Side chains at the interface of a minibinder and an N-acetyltransferase domain

The starting design was a 70-residue minibinder that laid its strands and loops against an N-acetyltransferase domain-containing protein from Pseudomonadota. All structures and binding outcomes described here came from computational prediction, not from experiment.

Target sequence: MLYSLTPSDALATLPHLYPPDAHPGLPFLADLLKQPACRAWYTADEDQATAAIWYLSTGTHAELIDLVVAPSARGVGMGRAILEQSSSALVNLGIRTVELEVRESNSAARALYKKTGFVRTGRRRDYYPSESGREDAILMTCDLSENGTL

Starting binder sequence: LNDPDLKVPVLPQPDGVSVYVKYRGMLALYDLKTNKIKLSLPKGTTEEDIERFIRIVFEVVREVRRELSR

In silico complex, binder last:
Amino acid sequence: MLYSLTPSDALATLPHLYPPDAHPGLPFLADLLKQPACRAWYTADEDQATAAIWYLSTGTHAELIDLVVAPSARGVGMGRAILEQSSSALVNLGIRTVELEVRESNSAARALYKKTGFVRTGRRRDYYPSESGREDAILMTCDLSENGTL
Amino acid sequence: LNDPDLKVPVLPQPDGVSVYVKYRGMLALYDLKTNKIKLSLPKGTTEEDIERFIRIVFEVVREVRRELSR
Repeated sequence: MLYSLTPSDALATLPHLYPPDAHPGLPFLADLLKQPACRAWYTADEDQATAAIWYLSTGTHAELIDLVVAPSARGVGMGRAILEQSSSALVNLGIRTVELEVRESNSAARALYKKTGFVRTGRRRDYYPSESGREDAILMTCDLSENGTL
Repeated sequence: LNDPDLKVPVLPQPDGVSVYVKYRGMLALYDLKTNKIKLSLPKGTTEEDIERFIRIVFEVVREVRRELSR
């Protein structure tokens, strides 16, 4: 079941999804949610959040800011499920396009985005800092109107 | 402010407006009312990266304030 997040309950609902070194961290995301342009949802099992997803919208475009899945809920399609369900909610809000950036090395996230209708639209060289130097960002876009089922 | 890696959605709201800034994986949320800044930084961010980013955030905030005063 997809639940919307409010600014007042994000810190109470999601702490188990966000380790101390998370980027973005939960306090940052909770403050971002105070923006009317920010929308977020979570899934839960027996009163514990299993995944959360955050978007920032402008006009008919949205940026996917973060997607997190609880370790205990990984490997069972929860990331795909929340992404598909939240995309349907975005369509109902008039959003036509979702964009994101992802580390080139993050093969799991890139595979998930590809499965859910995202296509590569660009690359930013040396975009992300890393412990061994810098790493490229892969830019991906999903056209929600072309997927038909979303 | 002409750097293609800089992303700043247009944000002014009547009450409690914050400015969201993204640059090369670094994130900032600047509260225009309280002048507090909150950062979220990727692993591997250097002190030089942070100094550059903070200068960028303040330049963005100055531009947003100028837009709001028109």

The binder's Y20, L27 and L29 gathered around F28 on a target helix, while its S40 and neighboring backbone hydrogen-bonded to the target loop at H23. Binder K7 and K22 faced glutamates on the target's strands, and binder D5 and R24 reached the target loop bearing Y127. Mutations always refer to the binder, and each variant was made from, and compared with, the best design so far.

The first variant was P4D+D5M+K7P+L27I. On the target, P4 had grazed R124, D5 had paired with R124 and touched Y127, K7 had formed salt bridges with E63, E99 and E101, and L27 had rested against H23, P24 and F28. The combination was predicted to impair binding. I27 kept the leucine's partners, but M5 and P7 made no steady contact. The lost charge pairs may have been responsible, as may placing proline, which lacks a backbone NH, in a strand.

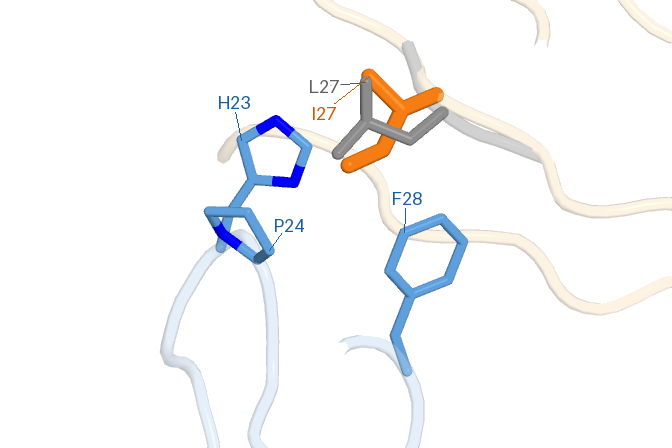
L27I beside target H23, P24 and F28, with the old side chain in gray, the new one in orange and target residues in blue. In every panel, a dashed line is a polar contact in that particular model; a bond that most other predictions lack is treated as absent in the text.

G44K replaced a loop glycine that only brushed target P129. It was predicted to be neutral. The lysine reached target S130 and formed a salt bridge with E131, but such pairs often gain little when exposed to water.

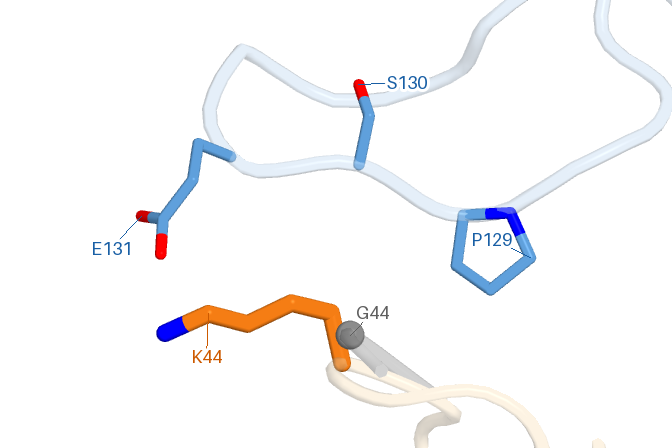
G44K with target P129, S130 and E131.

In P4Q+G25S+S40H+K43W, the key interface residues replaced were G25, whose backbone bonded to target H23, and S40, which hydrogen-bonded to target H23 and G25 and touched F28. P4 and K43 had been peripheral. The modelled interaction got much weaker. H40 retained the serine's partners, yet binder L41 lost its backbone bond to target H23. The larger ring may have displaced that loop, although the other mutations could have contributed.

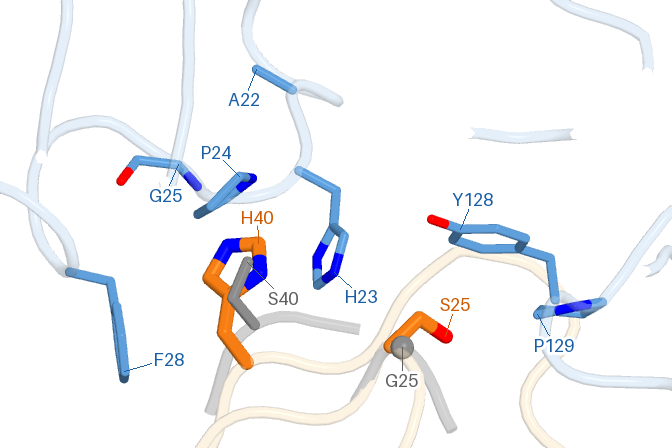
S40H and G25S with target H23, P24, G25, F28 and Y128.

D15E lengthened an acidic loop residue that had no steady target contact. Predicted binding was unchanged, and the glutamate likewise found no partner.

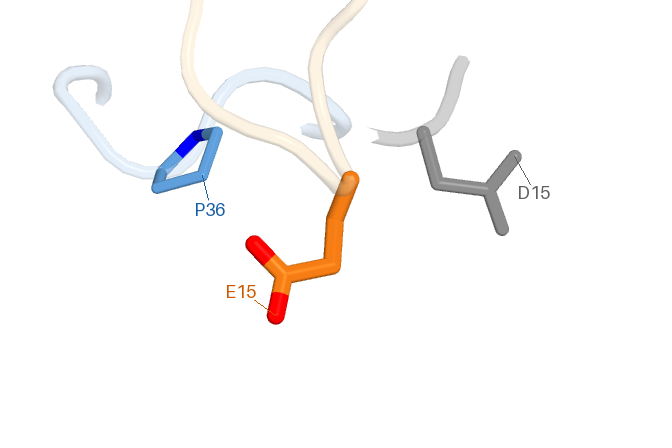
D15E with target P36.

L11T altered a first-strand leucine, also without a steady partner. The change was predicted to be neutral. The smaller, more polar threonine made no lasting contact either.

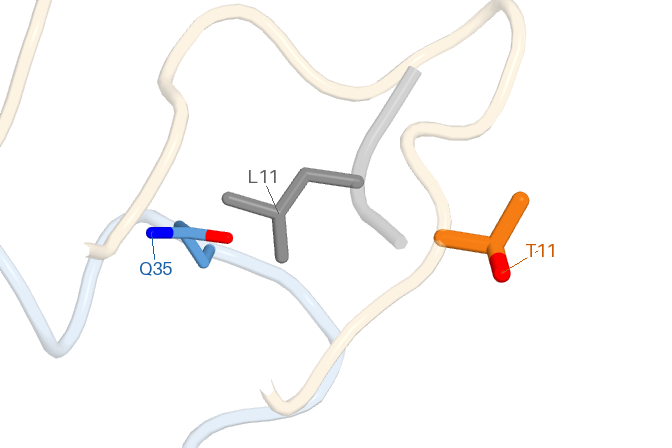
L11T with target Q35.

K7R+Q13M+A28W+S40V changed the lysine facing the target's glutamates and the serine bonded to its H23 loop, along with Q13 and A28, which had skimmed target P36 and F28, respectively. This variant was predicted to bind far worse. R7 lost target E63, M13 touched target Q35, and W28 gained nothing. Valine has no hydroxyl, and both the hydrogen bonds at position 40 and the backbone bond from binder L41 disappeared, a plausible part of the cost.

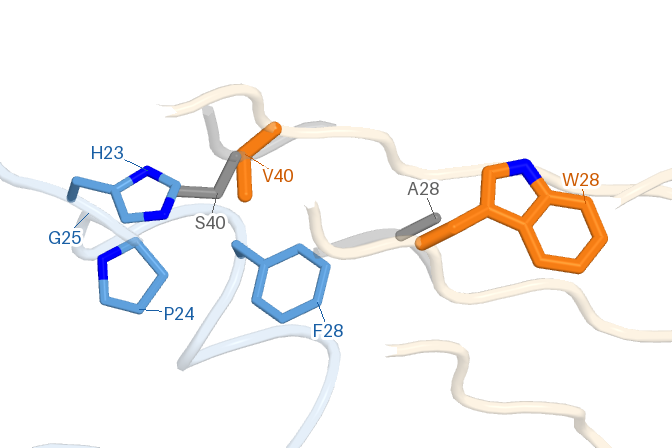
S40V and A28W with target H23, P24, G25 and F28.

K38I removed a fourth-strand lysine that lay against target F28 and paired with D31. The modelled interaction stayed about as strong. Isoleucine contacted target P27, F28 and D31, so nonpolar packing may have offset the missing salt bridge.

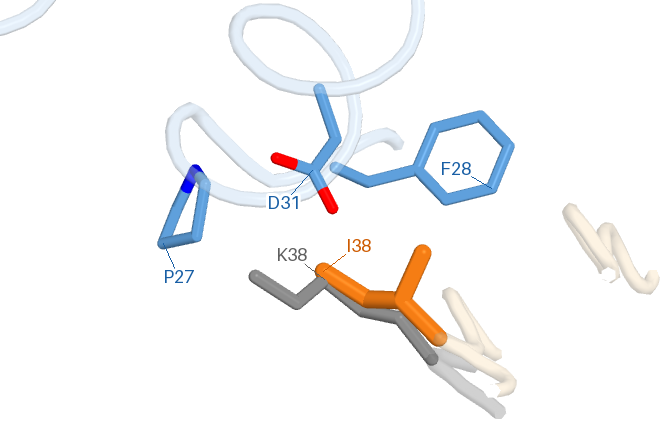
K38I with target P27, F28 and D31.

L41S changed a loop residue whose backbone hydrogen-bonded to target H23. It was predicted to leave binding much as it was. Serine kept the bond, consistent with a contact that did not depend on the side chain.

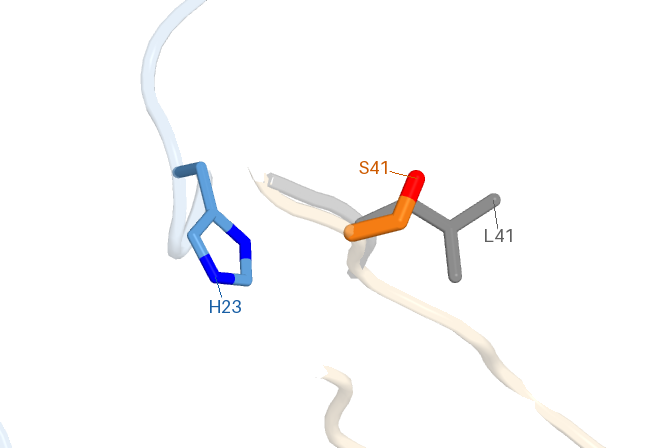
L41S with target H23.

G44E put an acid in place of the glycine near target P129. The predicted effect was neutral. Glutamate touched target P129, S130 and E131, despite sharing the charge of E131. With lysine also neutral, charge seemed to matter little here.

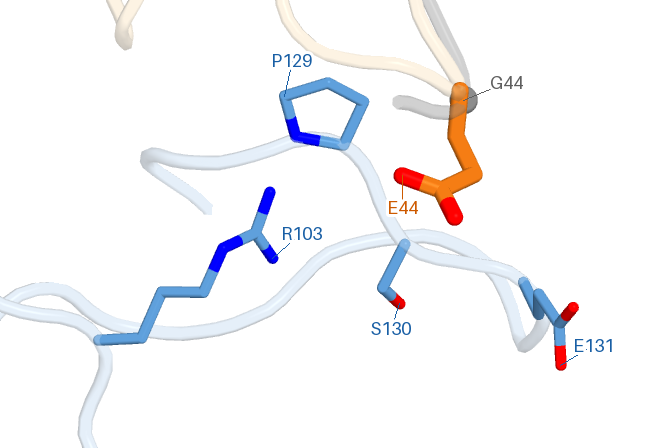
G44E with target P129, S130 and E131.

T45M replaced a loop threonine just within reach of target P129. Binding was predicted to be about the same. Methionine settled against the proline, but this added contact at the rim apparently counted for little.

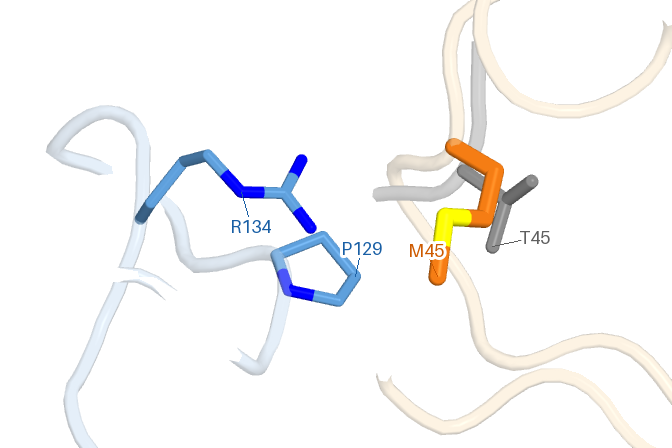
T45M with target P129 and R134.

Next came K7I+R24Q+L29A+L39Y. K7 had paired with the target's glutamates, R24 had lain against target Y127 near the like-charged R134, L29 had covered target F28, D31 and L32, and L39 had grazed target F28. The set was predicted to be strongly deleterious. I7 formed no salt bridges and A29 reached only target F28, while Q24 still touched target Y127 and Y39 remained marginal. Lost charge pairing and thinner coverage of the helix were both plausible causes.

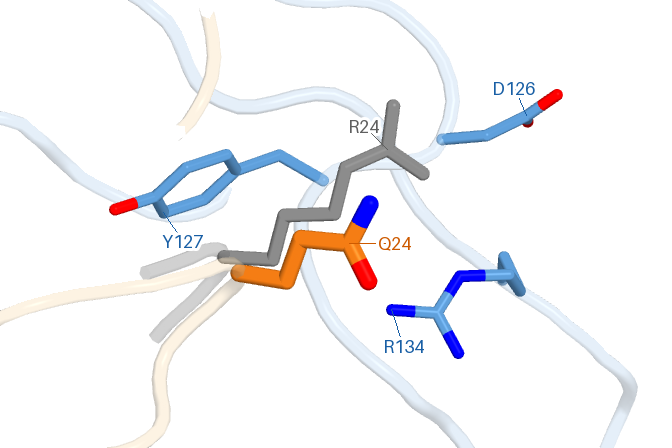
R24Q with target D126, Y127 and R134.

S18E+L27S+L29V+L41Q altered the two leucines flanking target F28, together with S18 and L41, which made backbone bonds with target Q35 and H23, respectively. Predicted binding was far worse. No reliable bound arrangement emerged, so new contacts could not be read. Shrinking both leucines may have stripped too much nonpolar surface from the interface.

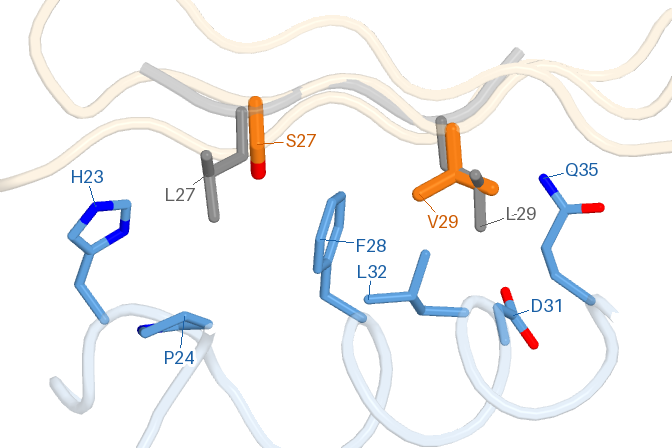
L29V and L27S, laid onto the earlier design's pose, with target H23, P24, F28, D31 and L32.

K22N replaced the second-strand lysine that formed salt bridges with target E63 and E101. It was predicted to be neutral. Asparagine hydrogen-bonded to both glutamates, suggesting that an uncharged donor could serve as well.

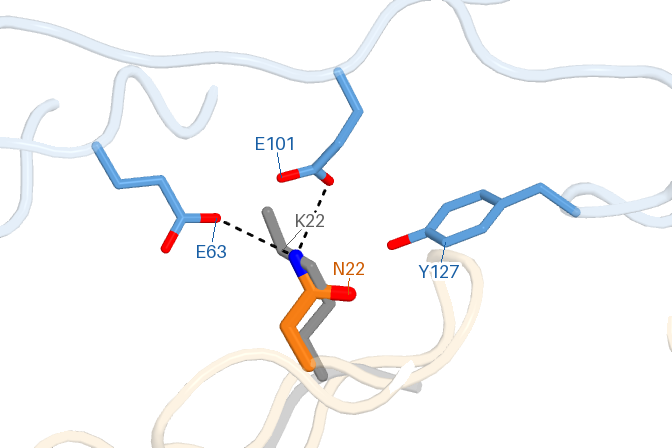
K22N with target E63, E101 and Y127.

In D5N+Q13S+R24Y+G44K, the old D5 had paired with target R124, and both D5 and R24 had touched target Y127, with R24 close to target R134. Q13 and G44 had only brushed target P36 and P129. The variant was predicted to improve binding and became the best design so far. N5 hydrogen-bonded to target R124, S13 met P36, Y24 lay against D126 and Y127, and K44 paired with E131. Binder L11 also settled against target Q35 and L56. Tyrosine may have helped by supplying aromatic packing while removing a repulsion, but it was never tested alone, and G44K by itself had been neutral.

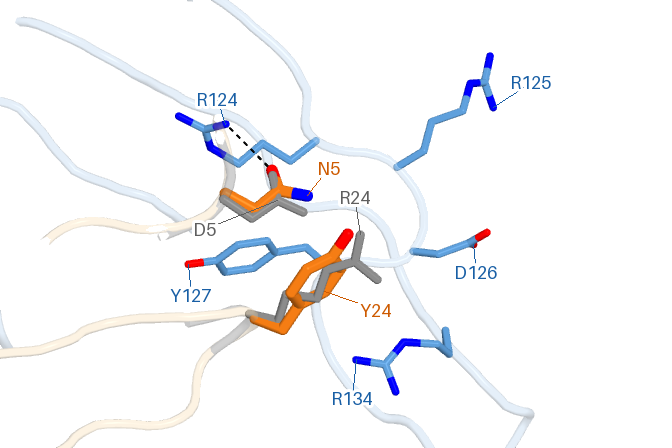
R24Y and D5N with target R124, D126, Y127 and R134.

On this new background, K36D reversed the charge of a fourth-strand residue with no steady target contact. The modelled interaction hardly changed, and the aspartate also stayed clear of the target.

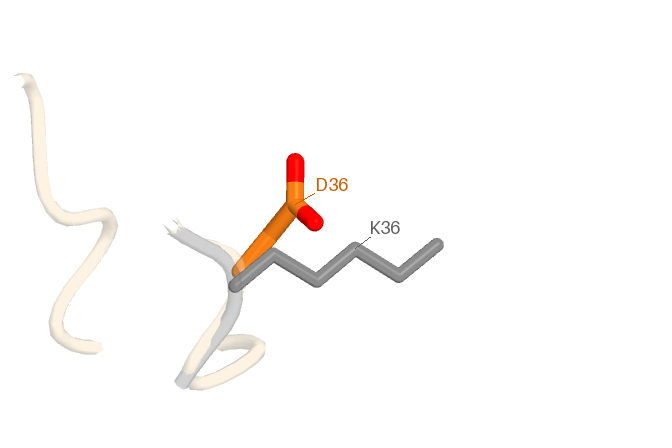
K36D, with no target residue close enough to be drawn.

L11V+K22R+S40N+K44R changed four contacting residues. On the target, L11 had touched Q35 and L56, K22 had paired with E63 and E101, S40 had bonded to H23 and G25, and K44 had paired with E131. The variant was predicted to bind much worse. Each replacement kept those partners, so the direct contacts explained little. However, binder K7 lost its bridge to target E101, and binder L41 again lost its bond to target H23, hinting that position 40 had little spare room.

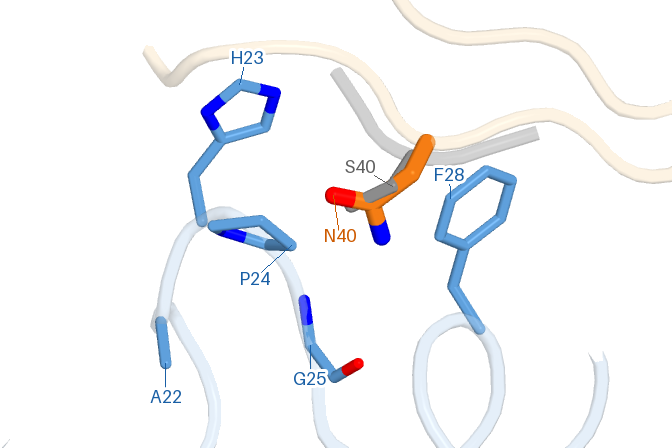
S40N with target H23, P24, G25 and F28.

P9V replaced a first-strand proline that by then only skimmed target L56 and T58. It was predicted to be beneficial and was carried forward in the best design so far. Valine packed against target L56, binder Y20 gained a hydrogen bond to target E63, and binder K7 leaned on E63 while releasing E101. Valine suits strands and restores a backbone NH, so it probably helped both local structure and nonpolar contact.

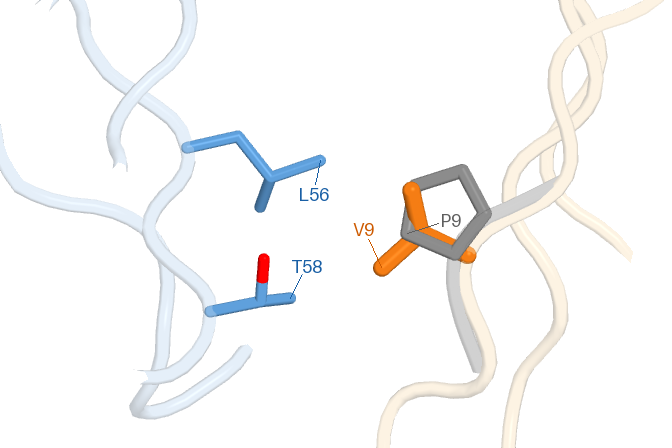
P9V with target L56 and T58.

L29K introduced a charge where leucine had covered target F28, D31 and L32. The mutation was predicted to be neutral. Lysine left F28 but lay along target D31, L32 and Q35, taking over the salt bridge to D31 from binder K38. Its long hydrocarbon stem may have replaced some of the leucine's packing, as the shorter alanine and valine perhaps could not.

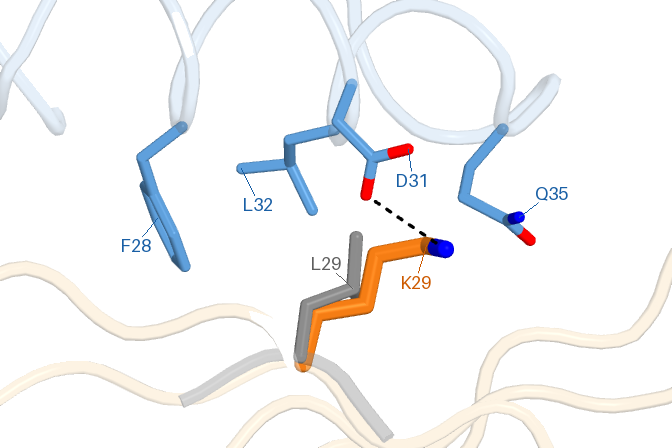
L29K with target F28, D31, L32 and Q35.

In K7R+Y20H+L39I+S40G, the old K7 and Y20 had both engaged target E63, and Y20 had also nestled among target F28, L32, L56 and I65. S40 had bonded to the target's H23 loop, and L39 had been marginal. The modelled interaction became far weaker. R7 kept the salt bridge and I39 remained peripheral, but H20 retained only target L56 and G40 made just glancing contact. Losing the tyrosine's packing and the serine's hydroxyl together was the likely cause.

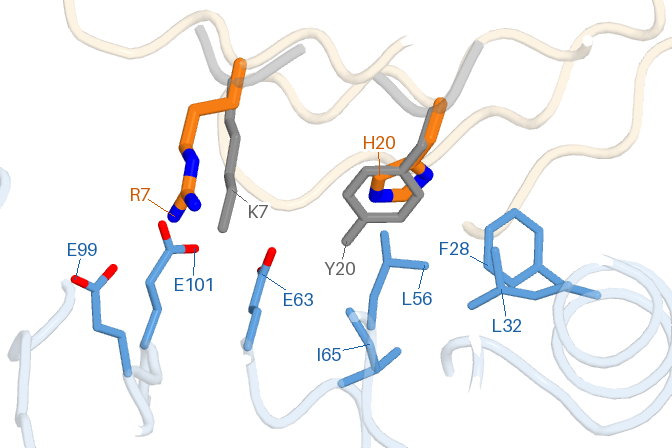
Y20H and K7R with target F28, L32, L56, E63 and I65.

The best design overall carried D5N+P9V+Q13S+R24Y+G44K. It was predicted to bind far better than the starting design, with a confidently modelled interface.

Final binder sequence: LNDPNLKVVVLPSPDGVSVYVKYYGMLALYDLKTNKIKLSLPKKTTEEDIERFIRIVFEVVREVRRELSR

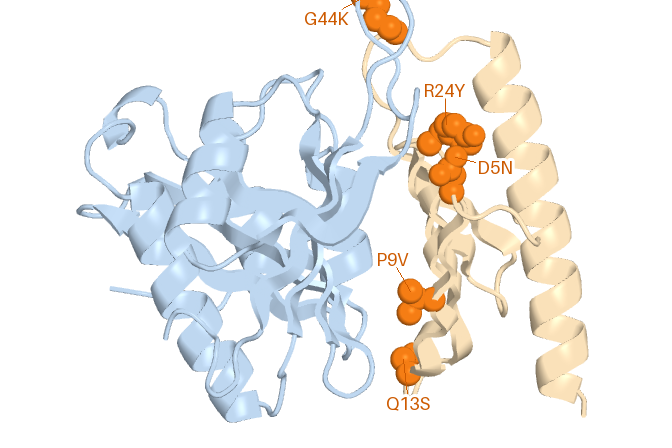
The whole final complex, with the target in pale blue, the binder in pale orange and side chains that differ from the start as orange spheres.

Taken together, the predictions favored covering the target's nonpolar surface at F28, L32, L56 and I65 with tyrosine at binder position 20, valine at 9, leucine at 27 and a long side chain, leucine or lysine, at 29. Beside target H23 they favored serine at binder position 40, small yet able to hydrogen-bond. Every variant that replaced it was predicted to bind far worse, although each carried other mutations too.

Facing the target's glutamates, the predictions favored lysine at binder position 7, whose replacements were likewise tested only in combination, and accepted lysine or asparagine at 22. Near target Y127 they favored tyrosine at 24 and asparagine at 5, as part of a group whose members could not be credited separately. Single mutations at binder positions 11, 15, 36, 38, 41, 44 and 45 made little predicted difference. The changes to avoid, on this computed evidence, were shrinking the side chains around target F28, putting proline at binder position 7, and enlarging the serine at 40 or removing its hydroxyl.